Interviewer: The target is a bacterial PASTA domain-containing protein, or possibly one domain of it: MAVQGTPTVSGGQTTGTLSCAGPASSALADLTAMLNEAGYETKWELTGTDDLNRTATLVGSTASSELRATIDDADGMCQQVRFTYTD

The starting design is a 70-residue minibinder: SPEELARRLAERPGGKDPELDDRYFERAQRAFERLRRAREEGASPETIARAEREYEAAQRDFTEVAPENA

Predicted complex (target, then binder):
Amino acid sequence: MAVQGTPTVSGGQTTGTLSCAGPASSALADLTAMLNEAGYETKWELTGTDDLNRTATLVGSTASSELRATIDDADGMCQQVRFTYTD
Amino acid sequence: SPEELARRLAERPGGKDPELDDRYFERAQRAFERLRRAREEGASPETIARAEREYEAAQRDFTEVAPENA
């Protein structure tokens, strides 16, 4: 995954998009592992409304910061990851 | 930093067993759908609580498998 375009920064919040390829389940697993390695505690939830258009949200947090990532899933494949980082 | 996190993601080789990751993710999706339907249909509090516990268990299973597999 790589940052797509230029993230927007305002008031200690950074919003951006990561490009992704492959299964959405793999993207979620990779993000979780990376955040855990970086010292974040992680939790995730499903938020989609049907089997074909599912969204998983991953939240990584420390005492002072939060990364919220939304993984857009179409037919099991990761379309993009939208993130908001707050510190 | 978000830039450091994104750089580290770009360098990761991906999961070792993507089929296992997908299997657990699908289990969580099915449990979530059962929970969502139970809430929409006005199921009993006991039925909703059971569906919530099943969804939470499926979430934990994926979370425990995913870091080990990546």

Where do they meet?

Designer: Binder helix 1 lies against target M1, L31 and M34. Helices 2 and 3 cover target L28 and A29, on a helix, and W44 and L46, on a strand. All structures and outcomes here are computed, and none is measured.

Interviewer: The first round is L5V+L9F, in helix 1. Binder L5 touches target M34, L35 and Y40, and L9 touches target M1, L31 and M34. Could this cost the binder some grip?

Designer: No, the predicted grip stays about as before, so neither edit is kept. V5 retains only target L35, while F9 adds target A27 and D30. The larger side chain may offset the smaller.

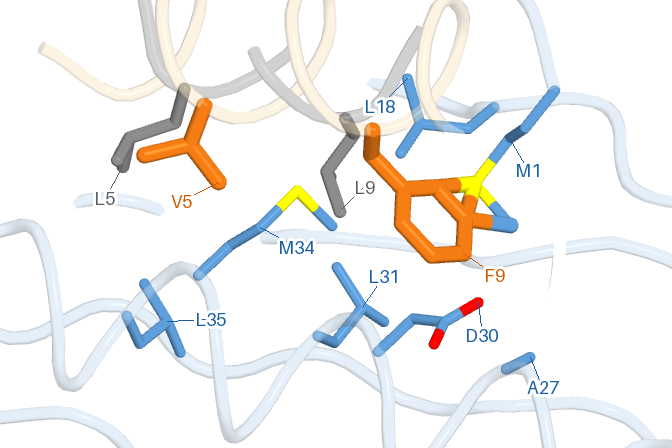
L5V and L9F near target L31, M34 and L35, with old side chains gray, new ones orange and target residues blue. In every panel, a dashed line is a polar contact in that particular model; some don't hold up in repeat predictions, and the text doesn't count them.

Interviewer: Next is L9V+D21F. Binder L9 sits on that same greasy patch, and D21, in helix 2, rests against target A29. Would the binder hold on more firmly?

Designer: No, less firmly in the prediction, and we discard both. No reliable placement emerges, so there are no contacts to read. Valine has less reach and phenylalanine replaces a small acid with bulk; either could matter.

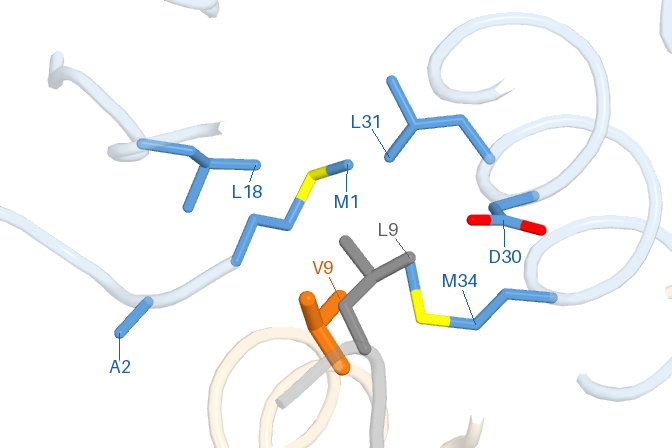
L9V beside target M1, L31 and M34.

Interviewer: Take G15K+Q29V. Binder G15, in a loop, grazes target D30. Binder Q29, in helix 2, touches target L46 and hydrogen-bonds to R54. A help, a hindrance or neither?

Designer: A predicted help, giving a new best design so far. K15 meets target S26 and forms a salt bridge with D30. V29 still touches target L46 and R54, and binder E26 now pairs with R54. The added charge pairs plausibly contribute, though neither edit can take sole credit.

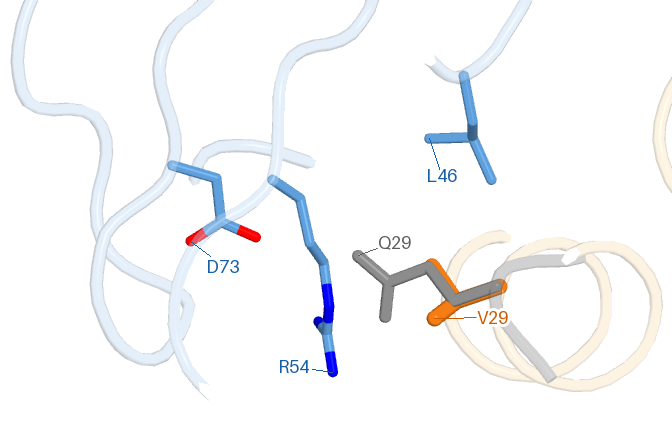
Q29V next to target L46 and R54.

Interviewer: Building on that, A10Q+V29H. Binder A10, in helix 1, makes a backbone hydrogen bond to target M1, and V29 lies on target L46 and R54. Could the grip suffer?

Designer: No, the modelled grip is about unchanged, and neither edit stays. Q10 only brushes target M1 and A2, while H29 keeps valine's partners. That backbone bond seems dispensable.

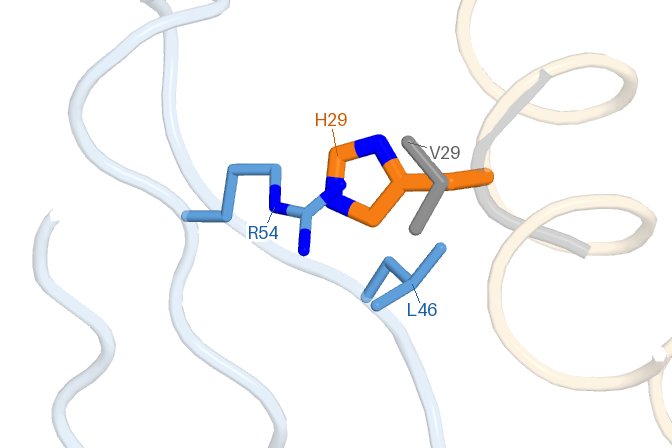
V29H with target L46 and R54.

Interviewer: With L9A+D22R, would the hold be firmer? Binder L9 now touches target M1, L18, L31 and M34, and D22, in helix 2, hydrogen-bonds to target S25.

Designer: No, it is predicted to be about as firm, so we pass on both. A9 keeps only target M1 and M34, and R22 hardly reaches S25. Apparently neither the full leucine nor that hydrogen bond is essential.

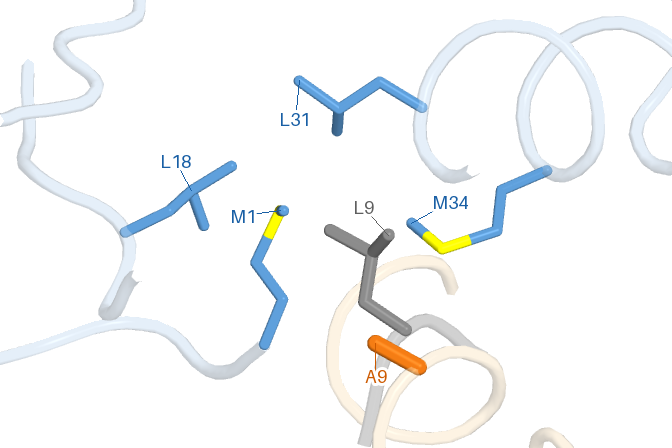
L9A among target M1, L18, L31 and M34.

Interviewer: What is your verdict on P2Q+D21W? Binder P2, at the start of helix 1, rests on target T14 and Y85, and D21 on target S25 and A29.

Designer: A large hindrance to predicted binding, and both are dropped. The binder finds no convincing position. A big ring at 21 may crowd the target helix, but the loss of proline could also contribute.

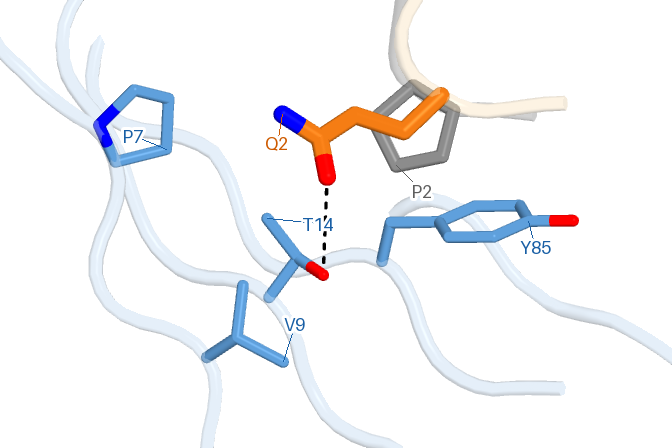
P2Q near target T14 and Y85.

Interviewer: Could P2I+A66W loosen the grip? Binder P2 has those same partners, and A66, in helix 3, touches target A29 and T32.

Designer: No, the computed grip is much the same, and we keep neither. I2 touches target F83 and Y85, while W66 adds target L28 and W44. However, binder K15, D21 and F25 each lose a contact, so the gains may simply be offset.

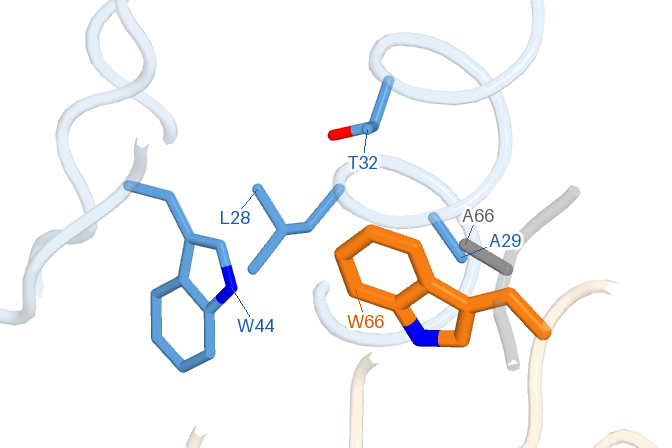
A66W against target L28, A29, T32 and W44.

Interviewer: Now D21E+V29Q+Y55F. Binder D21 touches target S25 and A29, and V29 touches target L46 and R54. Binder Y55, in helix 3, hydrogen-bonds to target E45 and the L46 backbone. Would the hold be firmer?

Designer: No, far less firm by prediction, with no dependable pose, so all are rejected. Glutamine at 29 merely restores the starting residue. I suspect the missing tyrosine hydroxyl, since phenylalanine cannot supply its hydrogen bonds, or else the longer acid at 21.

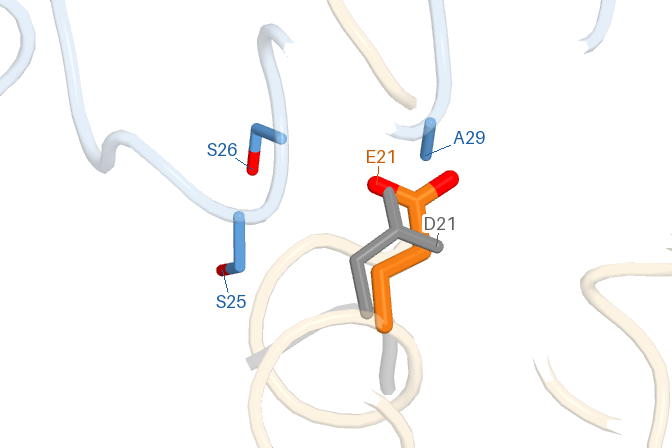
D21E beside target S25, S26 and A29.

Interviewer: How about L9F+A28F? Binder L9 covers the patch around target M34, and A28, in helix 2, sits against target W44. Help, hindrance or neither?

Designer: A large predicted hindrance, so neither survives. No trustworthy complex forms. L9F was tolerated in an earlier pairing, which points toward A28F: a ring probably cannot fit where alanine meets the tryptophan.

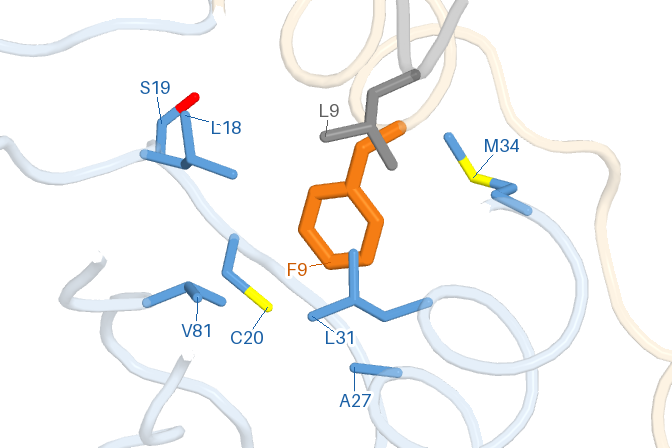
L9F near target L18, A27, L31 and M34.

Interviewer: Could L9I+D22Y cost some grip? Binder L9 again starts on target M1, L18, L31 and M34, with D22 bonded to target S25.

Designer: No, the expected grip stays about level, and the best design so far stands. I9 loses only target L31, and Y22 skims S25. Both positions look fairly forgiving.

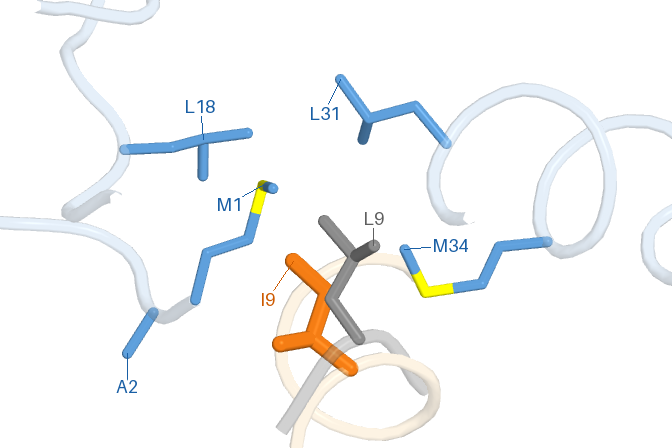
L9I among target M1, L18, L31 and M34.

Interviewer: Would D22N+F62V give a firmer hold? Binder D22 has its bond to target S25, and F62, in helix 3, lies on target L28, A29 and W44.

Designer: No, the modelled hold is about the same, so these are left behind. N22 makes a backbone hydrogen bond with target S25, and V62 keeps target L28 and W44. Binder T63 loses its bond to target W44, while binder R36 gains one to target T49. Position 62 seems not to need a ring.

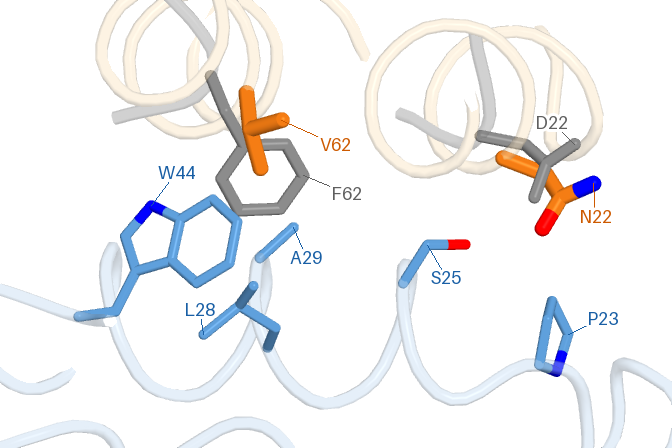
D22N and F62V around target S25, L28, A29 and W44.

Interviewer: Your verdict on K15Q+F25S? Binder K15 touches target S26 and pairs with D30. Binder F25, in helix 2, spans target S25, L28, W44 and L46.

Designer: A large hindrance in the prediction, and both go. The binder has no reliable placement. Serine probably leaves a hydrophobic hollow unfilled, and glutamine cannot form the salt bridge, but their shares of the damage are unknown.

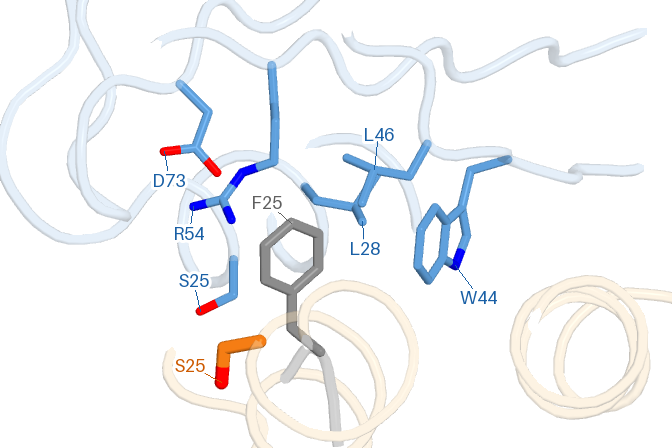
F25S facing target S25, L28, W44 and L46.

Interviewer: Next, A10R+P67V. Binder A10 has its backbone bond to target M1, and P67, in helix 3, just brushes target A33 and N36. Could the grip loosen?

Designer: No, the predicted grip tightens greatly, making this the best design so far. V67 settles against target N36, while R10 only grazes M1. Those contacts don't explain so large a gain. Removing proline might steady the helix end, but that is conjecture.

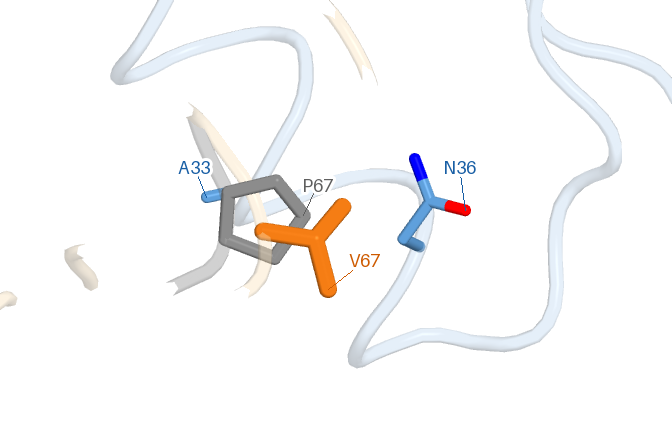
P67V beside target A33 and N36.

Interviewer: From there, would E33L+A66E hold more firmly? Binder E33, in helix 2, has no lasting target contact, and A66 touches target A29 and T32.

Designer: No, far less firmly as modelled, so we keep neither. L33 hardly reaches target T49, D50 and D51. E66 loses target T32, and binder L5 and D21 also shed contacts. Since tryptophan was tolerated at 66, charge against this uncharged patch seems likelier trouble than size, though E33L may share the blame.

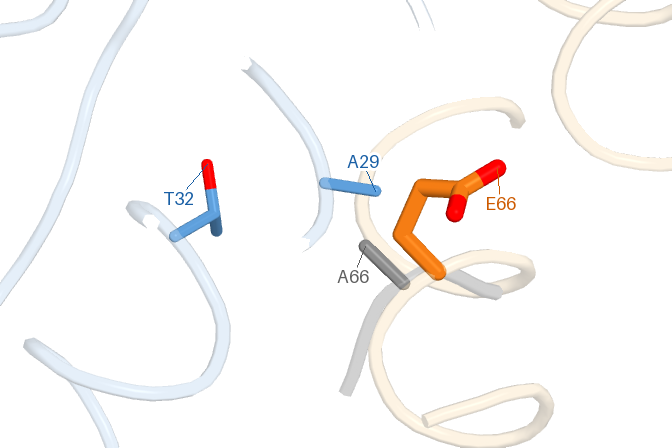
A66E near target A29 and T32.

Interviewer: Consider L5I+K15R+F62Q. Binder L5 touches target M34, L35, Y40 and Y85. K15 meets target S26 and D30, and F62 lies on target L28, A29 and W44. Help, hindrance or neither?

Designer: A predicted help, and all three enter the best design so far. I5 touches target M34, L67 and Y85. R15 lies along target S26, A29 and D30, with binder R12 now supplying the salt bridge to D30. Q62 keeps target L28 and hydrogen-bonds to W44, as binder T63 gives up that bond. Binder D21 gains a bond to target S26. This reorganized polar network may account for the gain, though no edit is isolated.

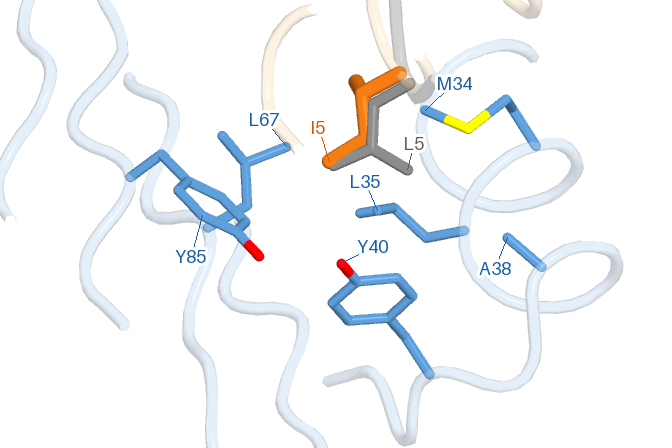
L5I among target M34, L35, Y40, L67 and Y85.

Interviewer: Could R15V+V67Q cost some grip? Binder R15 stretches over target S26, A29 and D30, and V67 rests on target N36.

Designer: Yes, the predicted grip loosens sharply, and both are rejected. Q67 gains a hydrogen bond to target N36, but V15 scarcely reaches its partners, and binder D21 loses its bond to target S26. Valine at 15 is probably too short, although Q67 cannot be cleared.

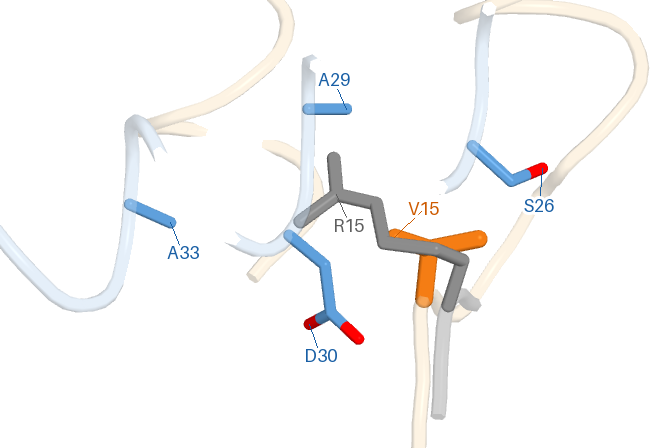
R15V near target S26, A29, D30 and A33.

Interviewer: Which design comes out best overall?

Designer: The one carrying L5I+A10R+G15R+Q29V+F62Q+P67V. It is predicted to bind far better than the start, with a confidently modelled interface: SPEEIARRLRERPGRKDPELDDRYFERAVRAFERLRRAREEGASPETIARAEREYEAAQRDQTEVAVENA

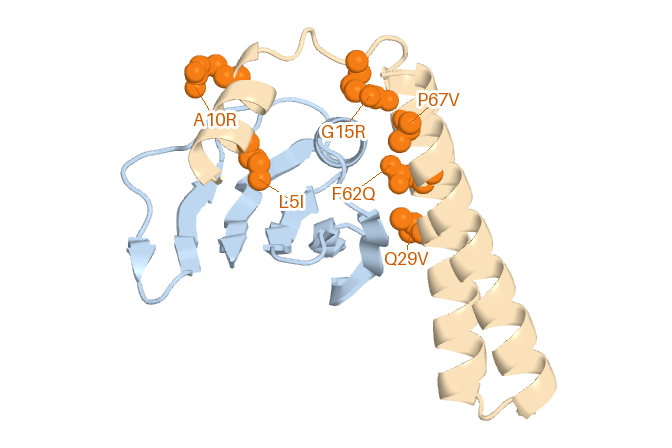
The whole final complex, with the target pale blue, the binder pale orange and side chains that differ from the start as orange spheres.

Interviewer: So what does this target want from a binder?

Designer: The predictions favor a hydrophobic center over target L28, W44 and L46, supplied by binder F25, a small A28 and V29. Beside it, binder Y55, Q59 and Q62 hydrogen-bond to the target's strand at W44 to L46. Nonpolar side chains at binder 5 and 9 cover target M34, with some freedom in size.

Around the rim, they favor long, basic side chains at binder 12 and 15 near target D30, and binder E26 opposite target R54. Binder R10 and V67 arrive together in the largest predicted gain, so keep both. Binder position 22 is permissive.

They argue against bulk at binder 28, shrinking 25 or 15, removing the hydroxyl at 55 and putting an acid at 66. Every round replacing binder D21 also fares worse. Each warning comes from combined edits, so it marks a suspect rather than a proven cause.